The target is a DUF6705 domain-containing protein from Chryseobacterium.

Target sequence: MKNIIKSICFILVFITINNCNTQIHVSDPHIDKFTGTWKWGDNVNGLTLILKRENNIQPFKTDTNTLLDSLIGFHKINKNGQTTEDSTSYFNTNFNDKKQTCVGNSDNDDSNLLVLFMSHKGKGVRLKISFIDTTHIKITEVINREGARVIYPGQNPTDWSIDIPANIILTKQ

Starting minibinder, 64 residues: MDDYKIEPGGDNWDYDSQLFFLRYLLKKFPNSKKYQELKELVKYLENQQAIKDAKAKREKDEKQ

Backbone model:
């Protein structure tokens, strides 16, 4: 049974019909310092983030009146000598290609704090990332998304474990 | 194929990334009727899933 998931997709489509003539564009002037390739660890245990700015992202497919300037990104995780997740080969793609595994914006109250949402084990994981200097950023928080994850029929139960430690510093490559 | 179940575009990550953007937009526009209606729908669907998860955990624990 897919009725609840179909209802979400269907409702997201219909909400845009009621938003005629009002356009919202949210800029984020504080994300440029987080762009680039950032690496912690090595090929045994490590994390690579490739982050780039993309302007005029349409986050809700049928809502042409909501646009964001955000980071999109790609990541690679090595654990115990294995590459367990790797989207970094898609770094040349745009938001609409739907290959990114990271999205993020600066915090509303702290322009030196990036809130990054990363795909990990099939669910979203929220990272808080502090800007240290032009060559160093620090992940200060790594937590699963809030709330239950809505699962399509036939999908496996969610693996809520997280393979990325908090309090790690990434170096710009 | 069965090993192709977690793709963008309607899969769990695409849904999760939309939740991120919705949360971000609600901080910017807390009184938007459009984003508030989406928030209430998401809350409803997540509560339904939380009930399913709690039931599955209880059944797993009772098998131990």
């Amino acid at each position: 049974m897919k009725n609840i998931i179909k209802s979400i997709c269907f409702i997201l489509v219909f909400i845009t019909i009621n938003n005629c003539n009002t356009q919202i564009h949210v800029s984020d002037p504080h994300i440029d310092k987080f762009t680039g390739t950032w690496k912690w660890g090595d090929n045994v245990n490590g994390l690579t983030l490739i982050l780039k700015r993309e302007n005029n992202i349409q986050p809700f497919k049928t809502d042409t009146n909501t646009l964001l300037d955000s980071l999109i990104g790609f990541h690679k995780i090595n654990k115990n000598g294995q590459t367990t997740e790797d989207s970094t080969s898609y770094f040349n793609t745009n938001f609409n290609d739907k290959k990114q595994t990271c999205v993020g914006n600066s915090d509303n109250d702290d322009s030196n704090l990036l809130v990054l949402f990363m795909s990990h084990k099939g669910k979203g994981v929220r990272l808080k990332i502090s800007f240290i200097d032009t060559t160093h950023i620090k992940i200060t928080e790594v937590i699963n998304r809030e709330g239950a994850r809505v699962i399509y029929p036939g999908q496996n139960p969610t693996d809520w474990s997280i393979d990325i430690p908090a309090n790690i510093i990434l170096t710009k490559q | 194929m069965d090993d192709y179940k977690i793709e963008p575009g309607g899969d769990n990550w695409d849904y999760d990334s939309q939740l991120f953007f919705l949360r971000y937009l609600l901080k910017k526009f807390p009184n938007s009727k459009k984003y508030q209606e989406l928030k209430e729908l998401v809350k409803y669907l997540e509560n339904q899933q939380a009930i399913k998860d709690a039931k599955a955990k209880r059944e797993k624990d009772e098998k131990q």

All structures and binding effects described here were computed, not measured.

## Trial 1: Leu25→Phe

Leu25, in the binder's first helix, sat against the target's Phe60, Thr66 and Leu68. Changing it to Phe was predicted to destabilize the complex severely, so the starting design remained the parent. The variant could not be placed reliably on the target, perhaps because the ring was too bulky for the space leucine had filled.

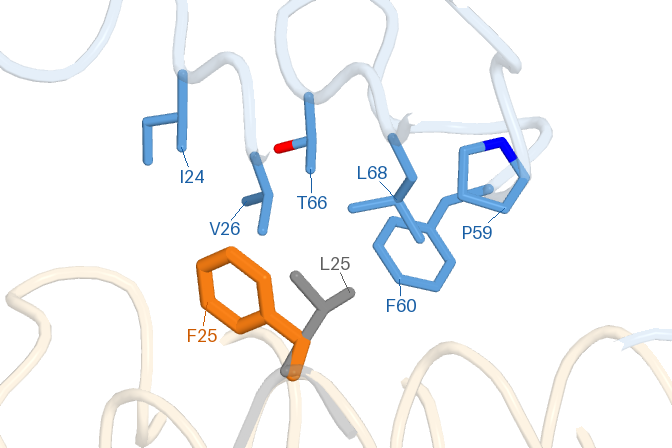
Leu25→Phe near target Phe60, Thr66 and Leu68, with the old side chain in gray, the new one in orange and target residues in blue. Only one of the repeated predictions is pictured each time, with dashes for its possible hydrogen bonds; a bond that most other predictions lack is treated as absent in the text.

## Trial 2: Tyr15→Val and Phe21→Ile

The binder's Tyr15 touched target Val150, while its Phe21 lay among target Pro59, Leu68, Phe95 and Val103. Replacing both rings with smaller, branched side chains was computed to be neutral, and the parent stayed.

In a shifted pose, Val15 had no steady partner and Ile21 met target Pro59 and Phe60. Neither ring appeared essential.

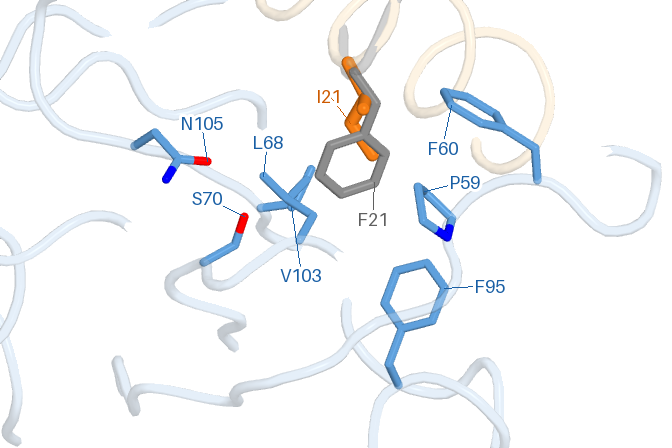
Phe21→Ile among target Pro59, Phe60, Leu68, Phe95 and Val103.

## Trial 3: Trp13→Phe

Trp13 covered a target patch including Thr101, Cys102, Phe117 and Ser119, and hydrogen-bonded to the backbone of target Gln100. With Phe in its place, predicted stability hardly moved, and the mutation was not kept.

Phe13 lost the hydrogen bond but preserved most of the packing, suggesting that the ring's broad face mattered more than tryptophan's NH group.

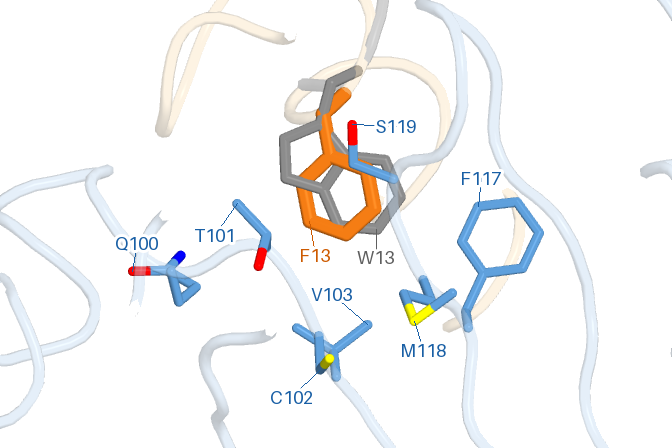
Trp13→Phe beside target Gln100, Thr101, Cys102 and Phe117.

## Trial 4: Gln18→Asp and Leu25→Phe

Both original residues leaned on the target's Phe60, and Leu25 also reached target Thr66 and Leu68. The pair produced a large predicted loss and was discarded.

No dependable pose emerged. Leu25→Phe had been similarly damaging alone, so this says little about Asp18.

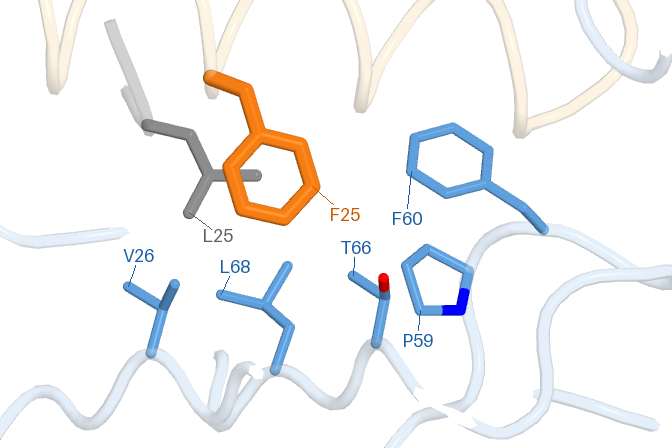
Leu25→Phe with target Val26, Phe60, Thr66 and Leu68.

## Trial 5: Phe20→Met

Phe20 rested on the target's strands at Val103, Gly104, Val115 and Phe117. Methionine here was computed to be strongly unfavorable, leaving the parent in place.

The variant's binding mode was too uncertain to read. A flexible chain, although hydrophobic, probably could not cover this surface as a flat ring did.

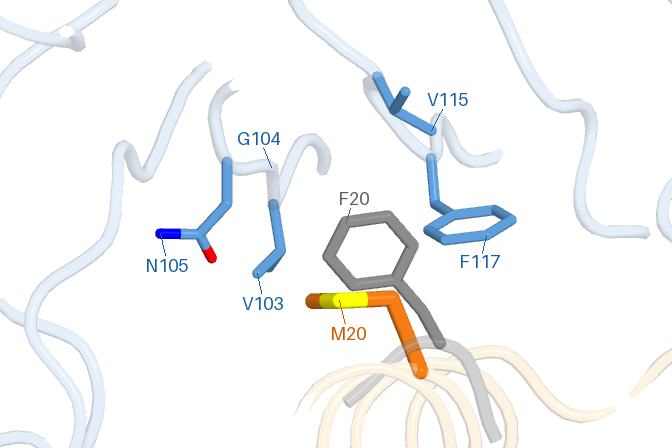
Phe20→Met over target Val103, Gly104, Val115 and Phe117.

## Trial 6: Asp11→Leu

Asp11, in the loop before the binder's first helix, had no consistent contact with the target. Leucine was predicted to stabilize the complex, and this variant became the parent.

Leu11 itself only grazed target Gly122 and Arg149. However, the pose shifted and the binder's N-terminal loop gained contacts: Tyr4 with target Val150, Ile6 with target Ala148, and a backbone hydrogen bond from Lys5 to target Ile151. The benefit may therefore have been indirect, outweighing hydrogen bonds lost by binder Trp13 and Lys34.

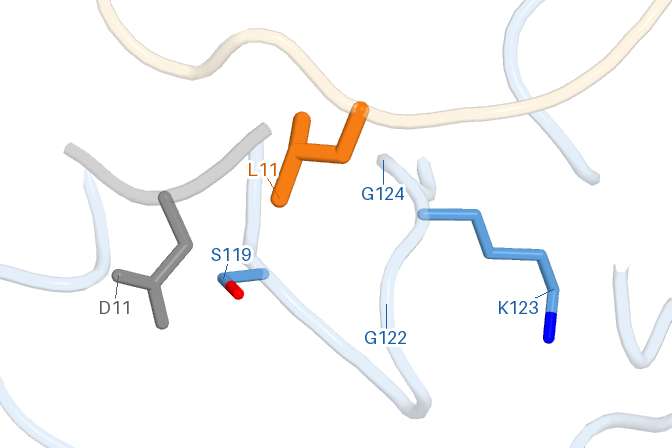
Asp11→Leu near target Ser119, Gly122 and Lys123, with the old binder overlaid on the new pose.

## Trial 7: Lys5→Glu and Glu7→Ile

In that loop, Lys5 and Glu7 made backbone hydrogen bonds with target Ile151 and Arg149, respectively, and Glu7 also lay against Ile151. Mutating both brought a steep predicted loss, and neither change was retained.

No trustworthy pose was found. Side chains can influence backbone pairing through loop shape and charge, but the two mutations' effects could not be separated.

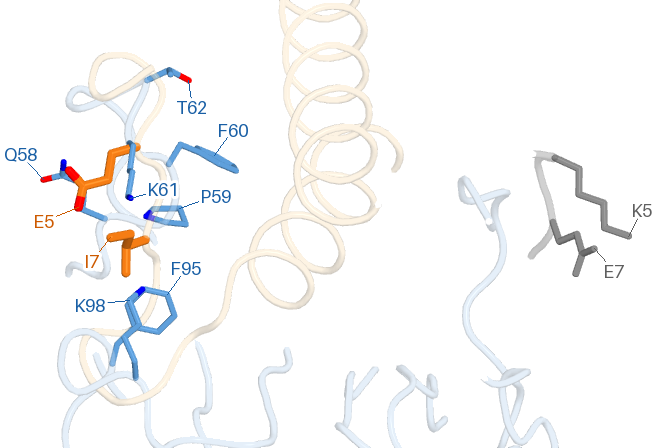
Lys5→Glu and Glu7→Ile overlaid on the parent's pose, with target Phe60, Lys61 and Lys98 drawn.

## Trial 8: Glu7→Ile and Tyr15→Leu

Glu7 lay along target Arg149 and Ile151, whereas Tyr15 had no steady target contact in this parent. Together, the mutations were predicted to destabilize the complex greatly and were dropped.

Again the binder could not be positioned with confidence. Suspicion falls on Glu7→Ile, shared with the previous trial, although it was never tested alone.

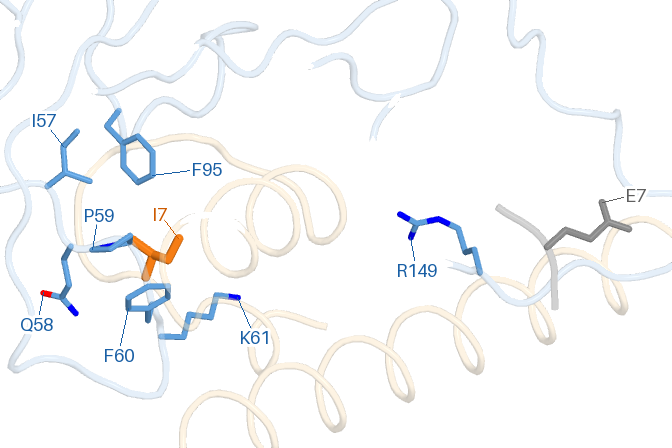
Glu7→Ile overlaid on the parent's pose, with target Phe60, Lys61 and Arg149 drawn.

## Trial 9: Phe21→His and Arg23→Glu

Phe21 nestled among target Pro59, Phe60, Leu68, Phe95 and Val103, while Arg23 sat near another positive charge, target Arg126. The double mutation was computed to be favorable and gave the next parent.

His21 kept most of the packing and added a hydrogen bond to target Ser70. Glu23 traded the like-charge pairing for a salt bridge with target Arg145. Either change, or both, could explain the gain.

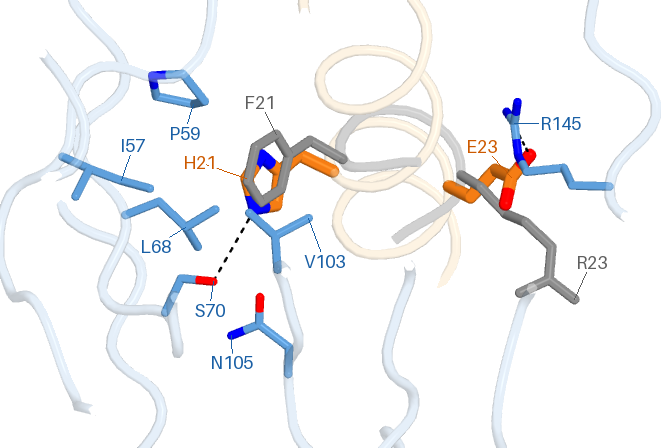
Phe21→His and Arg23→Glu with target Pro59, Leu68, Ser70 and Arg145.

## Trial 10: Trp13→Glu

Trp13 now spanned the target from Gln100 to Val103 and from Phe117 to Ser119. Glutamate led to a predicted loss, so tryptophan stayed.

Glu13 contacted only target Ser119, with which it formed a hydrogen bond. That apparently could not replace the broad packing that either Trp or Phe supplied.

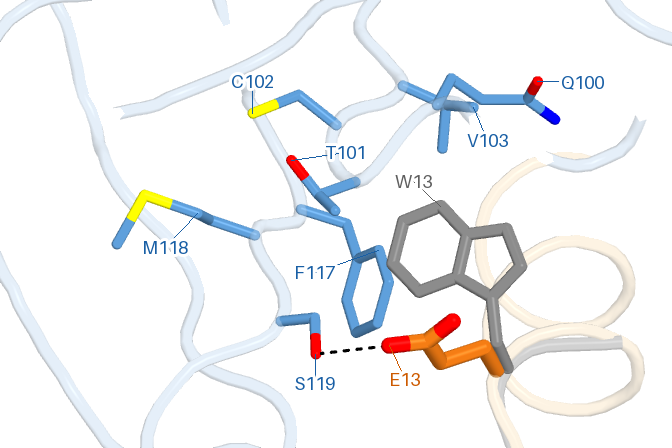
Trp13→Glu facing target Thr101, Cys102, Phe117 and Ser119.

## Trial 11: Ile6→Thr and Leu41→Ala

Ile6 in the binder's loop touched target Val150, and Leu41 in its second helix touched target Thr62. The computed effect was negligible, and the parent was unchanged.

Thr6 only brushed target Arg149 and Val150, and Ala41 made no lasting contact. Binder Glu23 lost its salt bridge, while binder Gly9 gained a backbone hydrogen bond to target Ala148. The lost contacts were presumably minor or compensated.

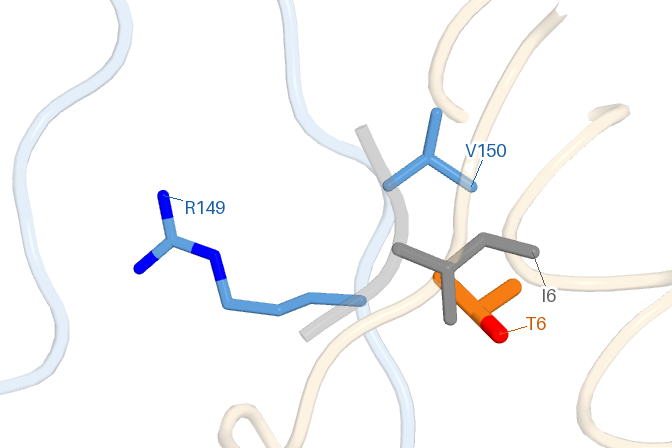
Ile6→Thr next to target Arg149 and Val150.

## Trial 12: Gln18→Arg and Arg58→Ile

Gln18 rested against target Phe60, and Arg58, late in the second helix, against target Tyr152. This combination was computed to be highly unfavorable and was set aside.

Arg18 ended up near the target's positive Lys98, and Ile58 met target Gly154. The pose moved, stripping contacts from binder Tyr4 and Lys5. Charge repulsion is a plausible cause, though Ile58 may have contributed.

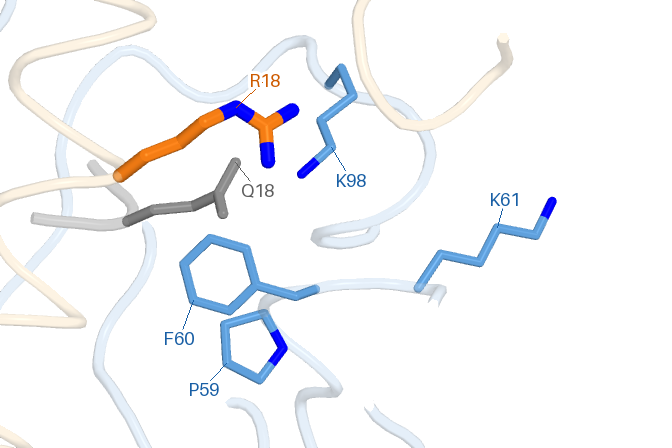
Gln18→Arg near target Phe60, Lys61 and Lys98.

## Trial 13: Phe29→Tyr

Phe29, between the binder's helices, contacted target Val26. Adding a hydroxyl left predicted stability about level, and Phe was retained.

Tyr29 only skimmed that valine. Elsewhere, binder Lys28 lost a hydrogen bond while others formed, possibly balancing out.

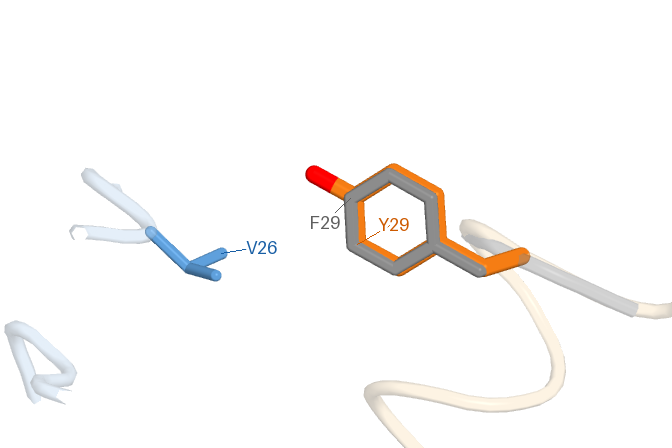
Phe29→Tyr beside target Val26.

## Trial 14: Ser17→Val and Glu46→Arg

Ser17 in the first helix scarcely reached target Val103 and Phe117, and Glu46 in the second touched target Ala148. The result was a predicted gain, and both mutations entered the parent.

Val17 packed against target Phe95, Val103 and Phe117, plausibly filling a hydrophobic gap left by serine. Arg46 lay against target Gly147 and Ala148, and binder Gly9 and Leu11 gained backbone hydrogen bonds. Neither mutation was tested separately, so the credit remains unassigned.

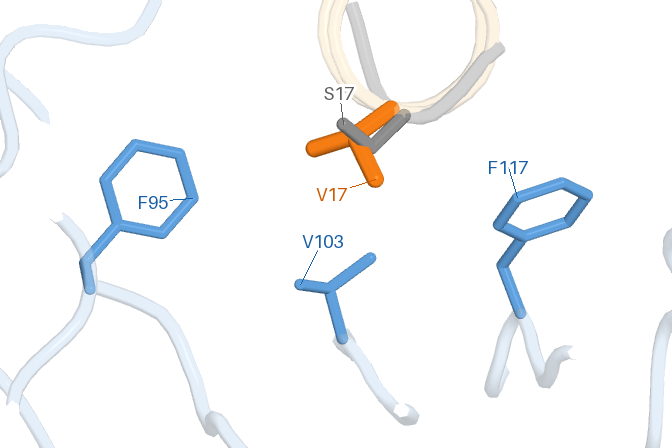
Ser17→Val among target Phe95, Val103 and Phe117.

## Trial 15: Lys5→Arg and His21→Gln

Lys5 now made only glancing contact with target Arg149 to Ile151. His21 touched target Pro59, Phe60 and Leu68 and hydrogen-bonded to Ser70. Neither a gain nor a loss was predicted, so the parent stood.

Arg5 restored the backbone bond to target Ile151, while Gln21 kept only target Leu68. The two effects may have offset each other.

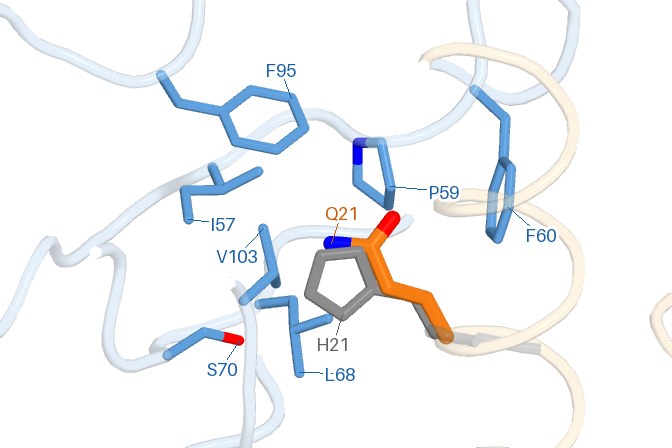
His21→Gln with target Pro59, Phe60, Leu68 and Ser70.

## Trial 16: Phe20→Tyr and Lys57→Met

Phe20 still covered target Val103, Gly104, Val115 and Phe117, and Lys57 leaned on target Tyr152. The pair was computed to make little difference and was not adopted.

Both new residues preserved that packing, and Tyr20 added hydrogen bonds to the backbone of target Asn105 and Val115. Given the earlier result with Met20, the ring seems to be what counts at position 20.

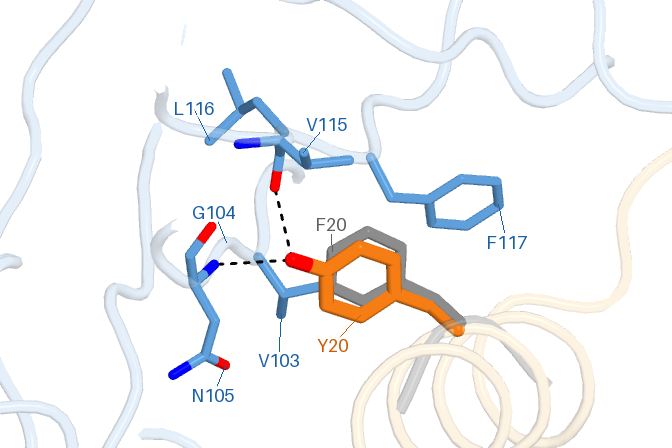
Phe20→Tyr over target Val103, Asn105, Val115 and Phe117.

## The resulting design

The best design came from trial 14 and carried Asp11→Leu, Ser17→Val, Phe21→His, Arg23→Glu and Glu46→Arg, a large predicted gain over the start.

Final sequence: MDDYKIEPGGLNWDYDVQLFHLEYLLKKFPNSKKYQELKELVKYLRNQQAIKDAKAKREKDEKQ

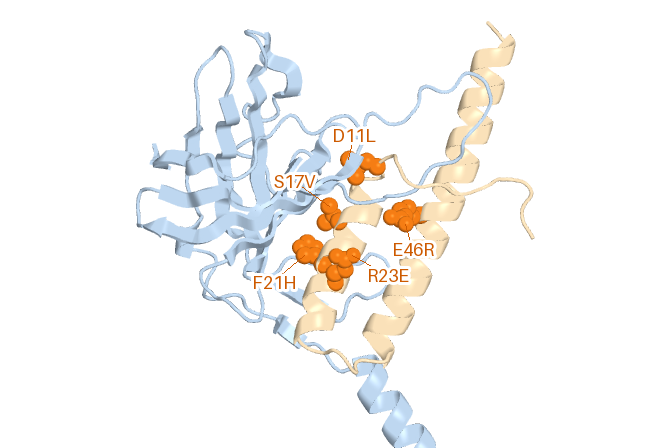
The final complex, with the target in pale blue, the binder in pale orange and the mutated side chains as orange spheres.

## What this target wants

The predictions favor a binder whose first helix lays aromatic rings on the target's strands around Phe117: Trp or Phe at position 13, and Phe or Tyr at 20. They also favor leucine at 25, against target Phe60 and Leu68. A small hydrophobic residue at 17, histidine at 21, an acid at 23 and arginine at 46 belonged to favorable pairs, though position 21 accepted several side chains.

The binder's N-terminal loop extends the modelled interface by pairing its backbone with target Glu146 to Arg149. Here the predictions favor Leu over Asp at 11 and, less certainly, keeping Glu7.

They argue against Glu at 13, Met at 20 and Phe at 25. On the evidence of paired mutations only, they also discourage Ile at 7 and a positive charge at 18, near target Lys98.